# Exploring a minibinder for a sarcosine oxidase gamma subunit

The target is a *Roseovarius* protein of the sarcosine oxidase gamma subunit family.

Target sequence: MVELKPSTPTTRLLPVETAGVRMREAGFGPLTLVMPYRGRDEALAAALEAAHALDWPETGRMTGTTERGILWFGRAQALLIGLVPDDGLTAQAALVNQSDAWAVIEMQGDRAAEALARLTPVDLRPGVFGVGHTVRTEVGHMAASLTRSGESTYMVMVFRAFAHTAVHELGAALEGVAARHGR

Starting binder sequence: SKEEKIIKLLDKLKKYMSEDEYDNFLYQLSNAKTPKEKVAFLDFYIDFYEDFGFDKDFIDILKQLKKELS

The predicted pose of the binder on its target:
Amino acid sequence: MVELKPSTPTTRLLPVETAGVRMREAGFGPLTLVMPYRGRDEALAAALEAAHALDWPETGRMTGTTERGILWFGRAQALLIGLVPDDGLTAQAALVNQSDAWAVIEMQGDRAAEALARLTPVDLRPGVFGVGHTVRTEVGHMAASLTRSGESTYMVMVFRAFAHTAVHELGAALEGVAARHGR
Amino acid sequence: SKEEKIIKLLDKLKKYMSEDEYDNFLYQLSNAKTPKEKVAFLDFYIDFYEDFGFDKDFIDILKQLKKELS
């Protein structure tokens, strides 16, 4: 019997829990890269607000939620999360479907930041990297987008091709945290 | 021809990527339907990797592919 639902980037690898941190693949729904055409930044922001009630994100920020939001995703570009973009946005921006292009790994738990600190140079202290903050960085030598989506919740995004490596590296970091605290 | 140049550039990119990476890149590129969308995706892809000090030749091939697809 063939499985009817599509496999995910981390199929059969997640969810797992180690050191009080649950690691799972996030179900973001649709992902769309949004890049305003030259001179259209203000018109795009207005169209986005009108169609979806979302504000264009400031640099390094997420607007909305991981279920329905928009994430800063590099210079003059953002990733729309959890909804199909209104066709009217195409007048102001290039829209590129990204829905199966990324592995999105949620880490939830009080020790998630400690595990991530083993793999990334980013200063993860709450006063520096708050809820709704996002950054492009290395995580385990992989180019990644790292977002703090809740007080003890982080989203690690890597290209789909790196899904298994990402799970392995994050898992190893969590085992290191477990060893340090369980002894 | 322009098509031949694009094919040669894609073949050059293969040398910098695993098979899975290349397949994912082609998938992402295929999701960009118009020339403007393809340029936008390649701008994103170049920007995403440039900050991490990736191979200059790899980045240059991506920039040339962007030029041919624009």

Nothing here comes from a binding experiment: all structures and outcomes are computed predictions.

## The two ends of helix 3

What does Glu37Gln + Phe52Leu do at opposite ends of the binder's helix 3? Glu37 only grazes the target's Ala94, Leu95 and Val96, while Phe52 rests against its Thr137, Glu138 and Ala143. The pair is expected to enhance affinity, and this variant becomes the working design.

Gln37 hydrogen-bonds to the backbone of target Leu95 and sits against Val96, while Leu52 trades Glu138 for Arg136. Elsewhere, hydrogen bonds form to target Gln77 and Arg75, and the one to Gln98 is lost. An amide can donate a hydrogen bond where a carboxylate cannot, which may explain the gain, but neither swap can be credited alone.

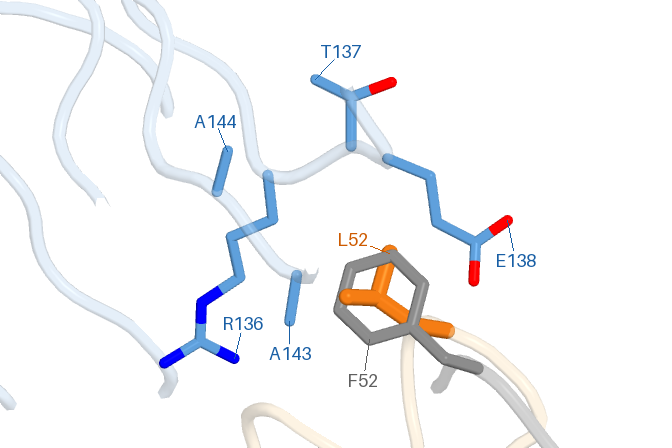
Phe52Leu, with the old side chain in gray, the new one in orange and target residues, including Arg136, Thr137 and Ala143, in blue. Dashes in these pictures mark polar contacts in a single prediction; the discussion ignores those that don't recur across predictions.

## Helix 2 and the surface around target Phe159

How does Glu21Phe + Phe48Tyr fare? Glu21, on helix 2, lies against target Ala161 and Phe162, and Phe48, on helix 3, nestles among target Trp102, Arg136, Ala143, Ala144 and Phe159. The calculation strongly disfavors the pair, which is dropped. No reliable bound structure emerges. Burying tyrosine's hydroxyl without a partner could be costly, but so could the change at position 21.

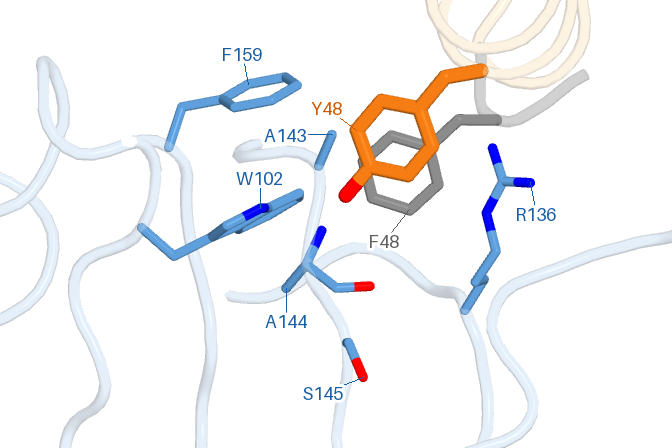
Phe48Tyr among target residues including Trp102, Arg136 and Phe159.

What about Asn24Tyr, where the helix 2 asparagine hydrogen-bonds to the backbone of target Ala101? Predicted binding is much weaker, so Asn24 stays. The tyrosine leans on target Arg160 and gives up the Ala101 bond, and hydrogen bonds from binder Asn31 and Ala40 disappear too. The new packing probably fails to repay those polar losses.

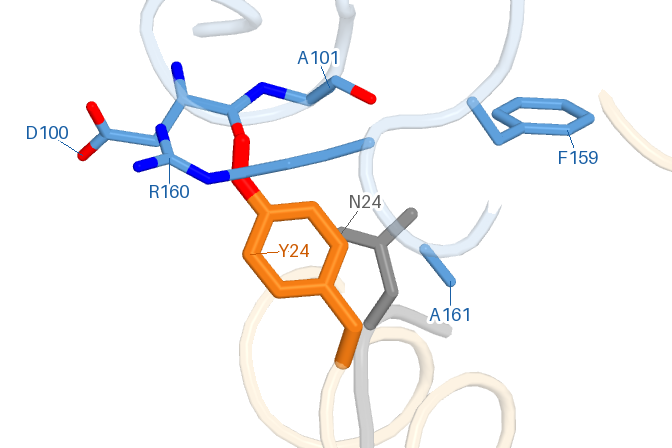
Asn24Tyr near target Ala101, Phe159 and Arg160.

Does Gln28Arg suit the next turn of the helix, where glutamine touches target Ala101 and Phe159? It is expected to reduce affinity sharply and is set aside. The binder cannot be placed with confidence, leaving no new contacts to inspect. A longer, charged side chain may be hard to fit against these nonpolar neighbors.

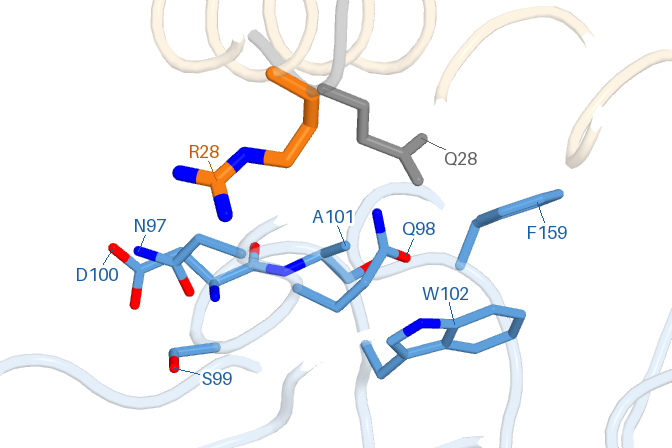
Gln28Arg with target Gln98, Ala101, Trp102 and Phe159 nearby.

What happens when Phe48Leu removes the ring that meets target Trp102, Arg136, Ala143, Ala144 and Phe159? Predicted binding is about the same, and the working design keeps phenylalanine. Leucine reaches only Arg136 and Phe159, suggesting that a smaller hydrophobic group supplies most of what this position needs.

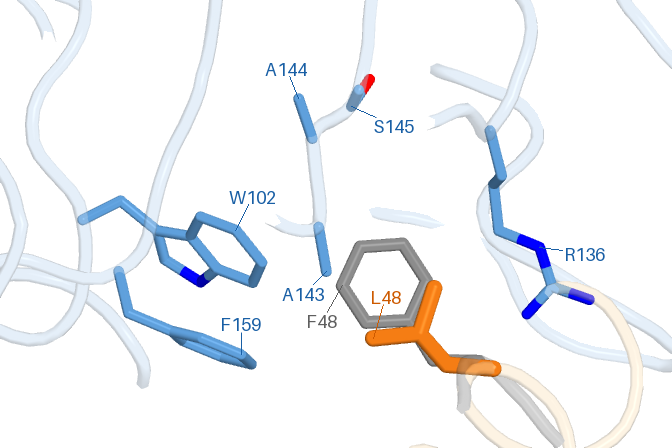
Phe48Leu beside target Trp102, Arg136, Ala143 and Phe159.

How does Asn24Arg compare with the asparagine and its hydrogen bond to the target's Ala101 backbone? The swap is expected to hurt badly and is not kept. The complex is too uncertain to read. Arginine can donate hydrogen bonds, but its length and charge may keep it from reproducing this one.

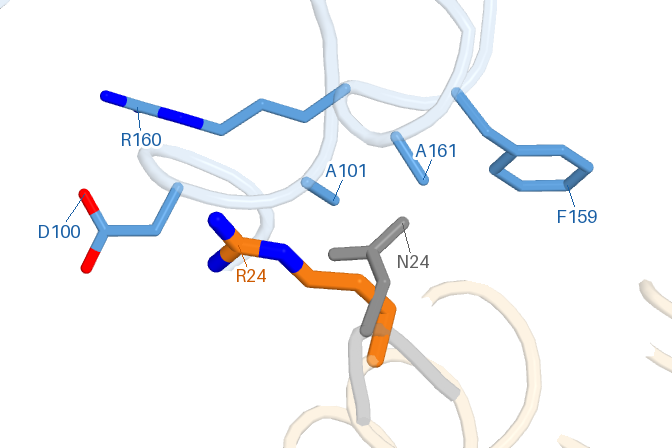
Asn24Arg near target Asp100, Ala101 and Arg160.

What does Ala32Ile do in the loop after helix 2, where alanine just brushes target Val96? Expected affinity hardly moves, so alanine remains. Isoleucine settles against Val96, as does binder Phe41, but helix 2 loses contacts with target Asn97, Asp100 and Phe159. The gains and losses may simply cancel.

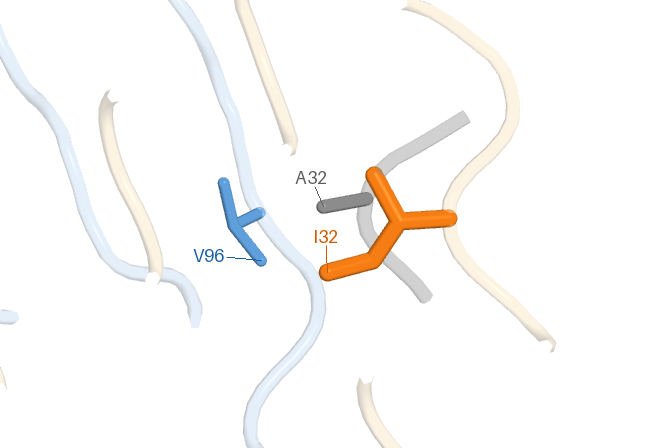
Ala32Ile next to target Val96.

And Asn24Trp, which puts an indole in place of the amide bonded to target Ala101? The calculation is essentially indifferent, and Asn24 is retained. Tryptophan preserves the backbone hydrogen bond and lies against target Ala101, Phe159 and Ala161, while neighboring contacts reshuffle. Size alone therefore seems a poor explanation for the tyrosine and arginine results. Keeping the Ala101 bond fits the pattern better.

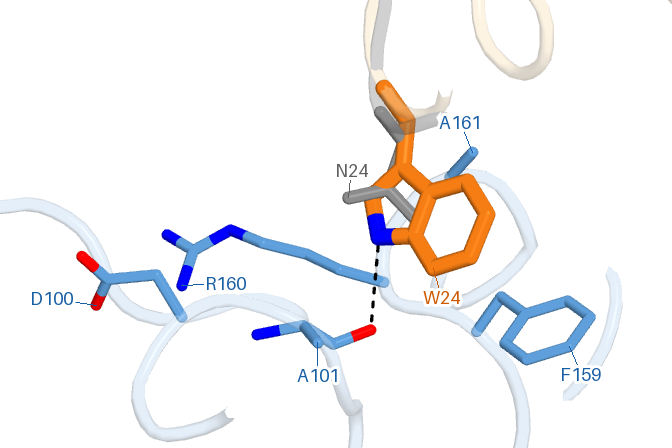
Asn24Trp alongside target Ala101, Phe159 and Ala161.

## The middle of helix 3 and its surroundings

What follows from Phe44Glu, at a ring surrounded by target Leu33, Phe73, Trp102 and Phe159? Predicted binding is far weaker, and the variant is discarded. No dependable binding mode is found. The likely cause is that glutamate removes the ring's packing and brings a charge into a hydrophobic pocket, where shedding water is expensive.

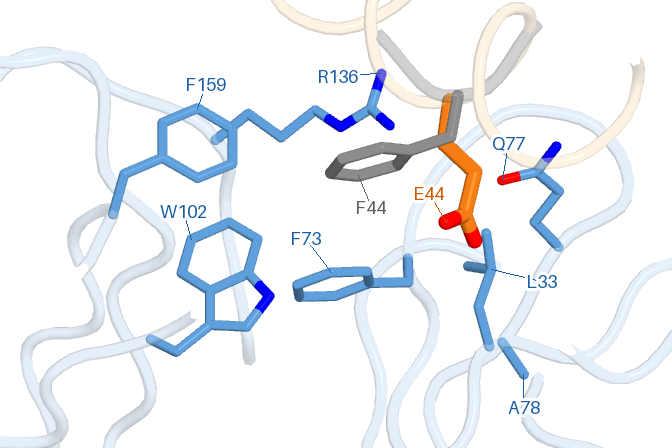
Phe44Glu, laid onto the earlier design's pose, among target Leu33, Phe73, Trp102 and Phe159.

Next door, Asp43 touches target Met35, so what does Asp43Tyr change? This swap is expected to help, and it joins the working design. Tyrosine keeps Met35 and extends to target Arg75 and Gln77, with the other contacts unchanged. A broad ring probably covers methionine and the long side chains nearby better than a short carboxylate does.

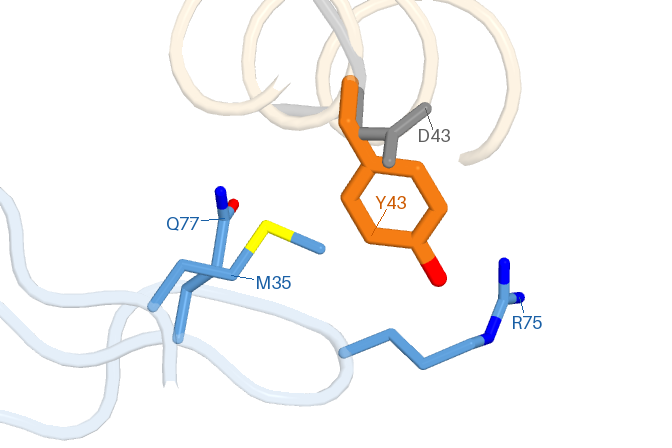
Asp43Tyr with target Met35, Arg75 and Gln77.

How does the interface respond to Ala32Glu + Ala40Asn? Ala32 skims target Val96, while Ala40, on helix 3, sits against target Met35 and hydrogen-bonds through its own backbone to Gln77. The pair is expected to reduce affinity, so both alanines stay.

Glu32 makes only glancing contact with target Val96 and Asn97. Asn40 loses the Gln77 bond and scarcely reaches Met35, Ala94 and Val96. Larger polar groups may sit poorly on this mostly nonpolar surface, though the two effects cannot be separated.

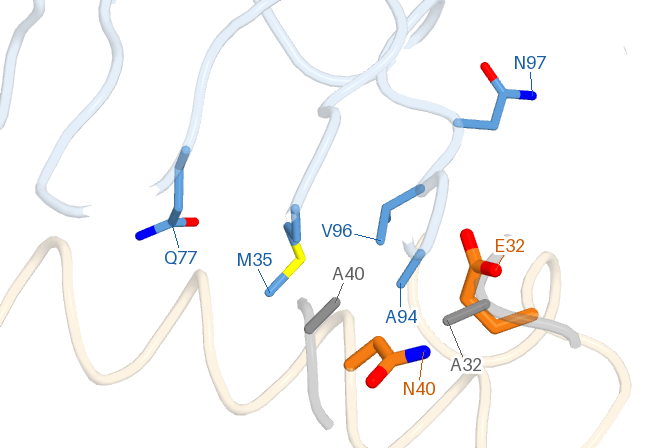
Ala32Glu + Ala40Asn near target Met35, Gln77, Val96 and Asn97.

What comes of Tyr45Gln + Phe48Tyr? Both original rings touch target Phe159, and Phe48 also meets Trp102, Arg136, Ala143 and Ala144. The combination is heavily disfavored by the calculation and goes no further. It yields no trustworthy complex. Phe48Tyr has now appeared in two large predicted losses, which casts suspicion on its hydroxyl, but each time it had a companion, and removing the Tyr45 ring could be damaging in itself.

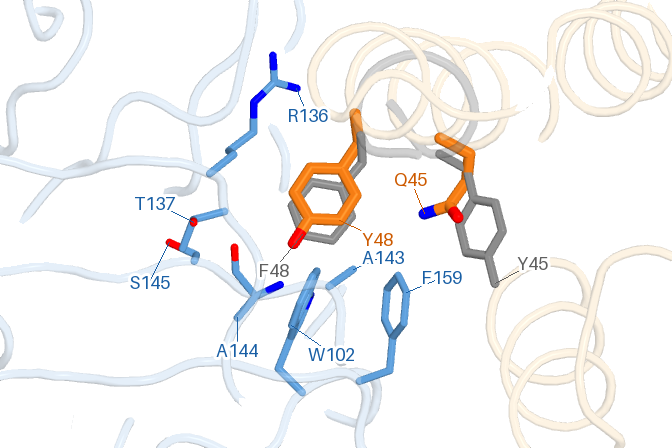
Tyr45Gln + Phe48Tyr around target Trp102, Arg136 and Phe159.

Does Lys36Met matter at the start of helix 3, where lysine lies along target Tyr37? Predicted affinity is roughly unchanged, and lysine is kept. Methionine makes the same contact, so the interaction probably depends on the chain's nonpolar stretch more than on its charge.

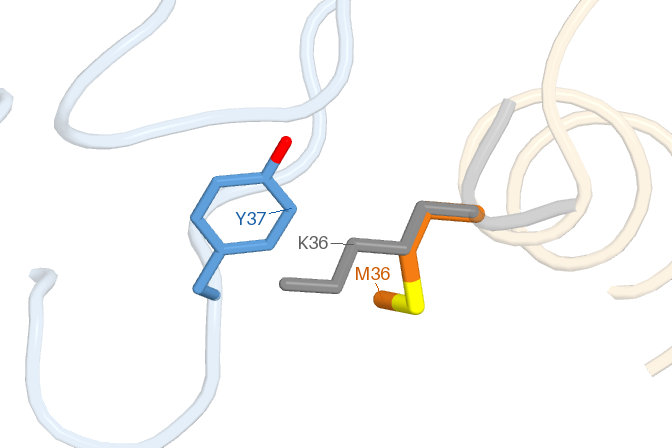
Lys36Met beside target Tyr37.

What of Phe41Leu, at a helix 3 ring that has only faint contact with target Leu33, Val96 and Gln98? Predicted binding is stronger, and Leu41 enters the working design.

Leucine touches the same residues just as lightly, so its own contacts do not explain the result. Elsewhere, binder Gln28 regains its hydrogen bond to target Gln98 and binder Phe54 meets Ala143, while helix 2 gives up contacts with Asn97, Asp100 and Phe159. The smaller side chain may let the helices settle differently.

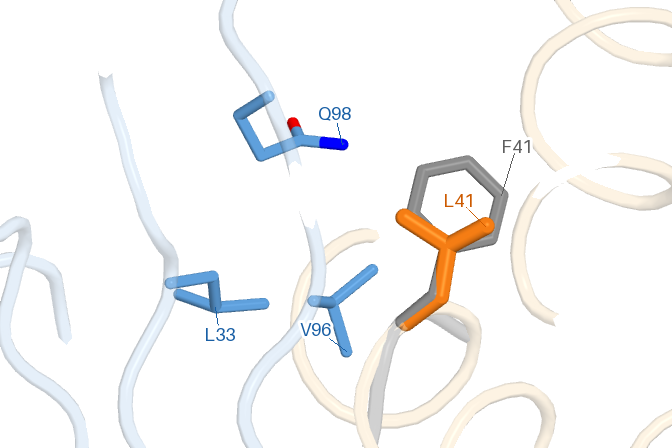
Phe41Leu near target Leu33, Val96 and Gln98.

How does a flexible chain do in Phe48Met, replacing a ring that now rests on target Arg136, Ala143, Ala144 and Phe159? It is expected neither to help nor to hurt, and is not adopted. Methionine holds all of these but Ala144, although binder Tyr49 and Phe54 lose their contacts. As with leucine, hydrophobic character appears sufficient.

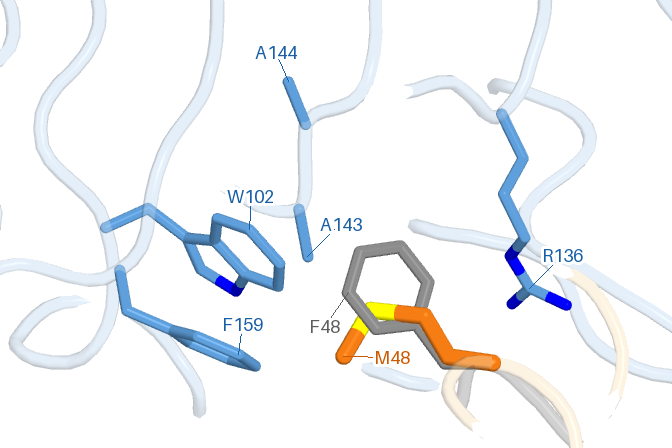
Phe48Met among target Arg136, Ala143, Ala144 and Phe159.

What if Phe48Trp enlarges the ring on that same patch of Arg136, Ala143, Ala144 and Phe159? The calculation rates it about level, so Phe48 stays. Tryptophan adds target Trp102 and Ser145 to those contacts. The site seems to have spare room, but filling it brings no clear predicted benefit.

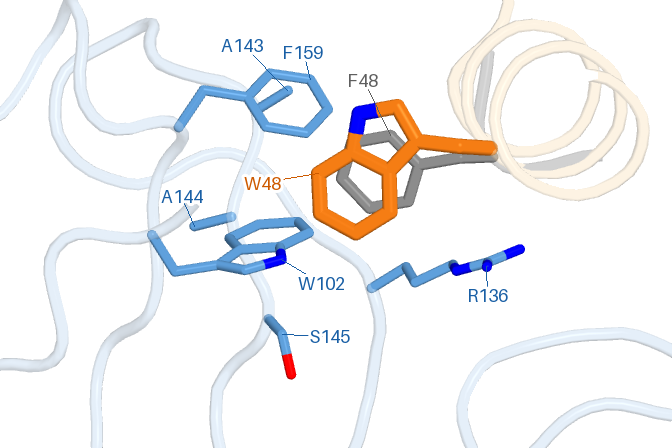
Phe48Trp with target Trp102, Arg136, Ser145 and Phe159.

## The rim near target Asp100

What does Tyr27Ile do on helix 2, where tyrosine only grazes target Asp100? Predicted binding stays much as it was, and the working design keeps Tyr27. Isoleucine finds no lasting contact with the target, suggesting that this position contributes little to the current interface.

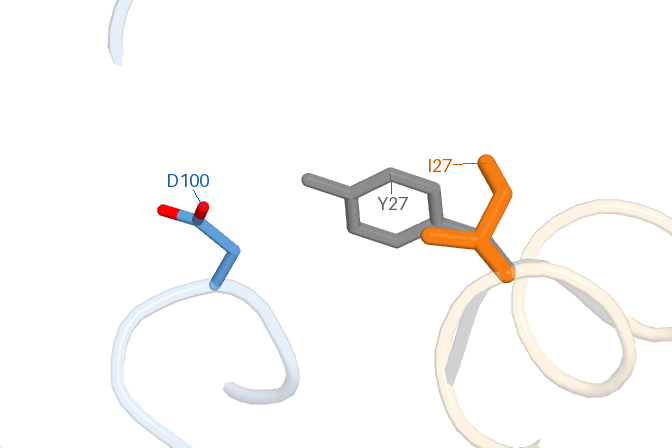
Tyr27Ile near target Asp100.

## The interface as a whole

The best design carries Glu37Gln + Phe41Leu + Asp43Tyr + Phe52Leu. The calculation favors it over the starting binder by a wide margin, and its interface is predicted with confidence.

Final binder sequence: SKEEKIIKLLDKLKKYMSEDEYDNFLYQLSNAKTPKQKVALLYFYIDFYEDLGFDKDFIDILKQLKKELS

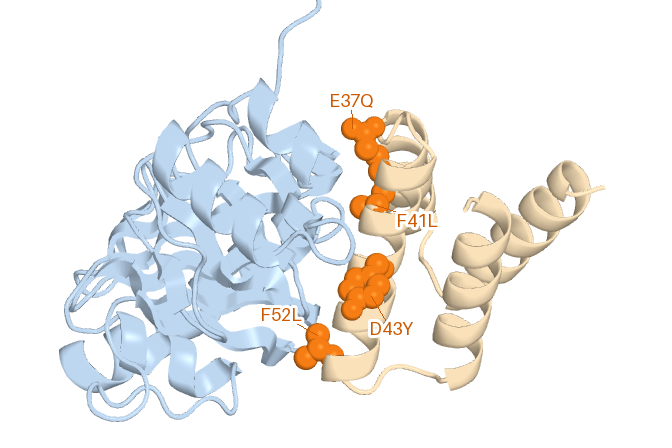
The final complex, with the target in pale blue, the binder in pale orange and side chains that differ from the start as orange spheres.

The predictions favor a binder that presents a hydrophobic face of helix 3. Phe44 occupies the pocket formed by target Leu33, Phe73, Trp102 and Phe159, while Tyr45, Phe48 and Tyr49 gather around Phe159. Position 48 accepts phenylalanine, leucine, methionine or tryptophan about equally. Tyrosine is preferred to aspartate at 43, and leucine to phenylalanine at 41. Small Ala40 fits against target Met35, Leu52 covers Thr137 and Ala143, and either lysine or methionine at 36 can lie along Tyr37.

Polar contacts frame that face in the model. Binder Asp47 and Asp51 form salt bridges with target Arg136, Gln37 bonds to the Leu95 backbone, and Gln28 bonds to Gln98. At position 24, asparagine and tryptophan fare best, although that position makes no steady contact in the final complex.

The calculations argue against glutamate at 44, arginine at 28, and tyrosine or arginine at 24. They also disfavor Ala32Glu + Ala40Asn and both pairs containing Phe48Tyr, though no single swap in those pairs can be assigned the blame.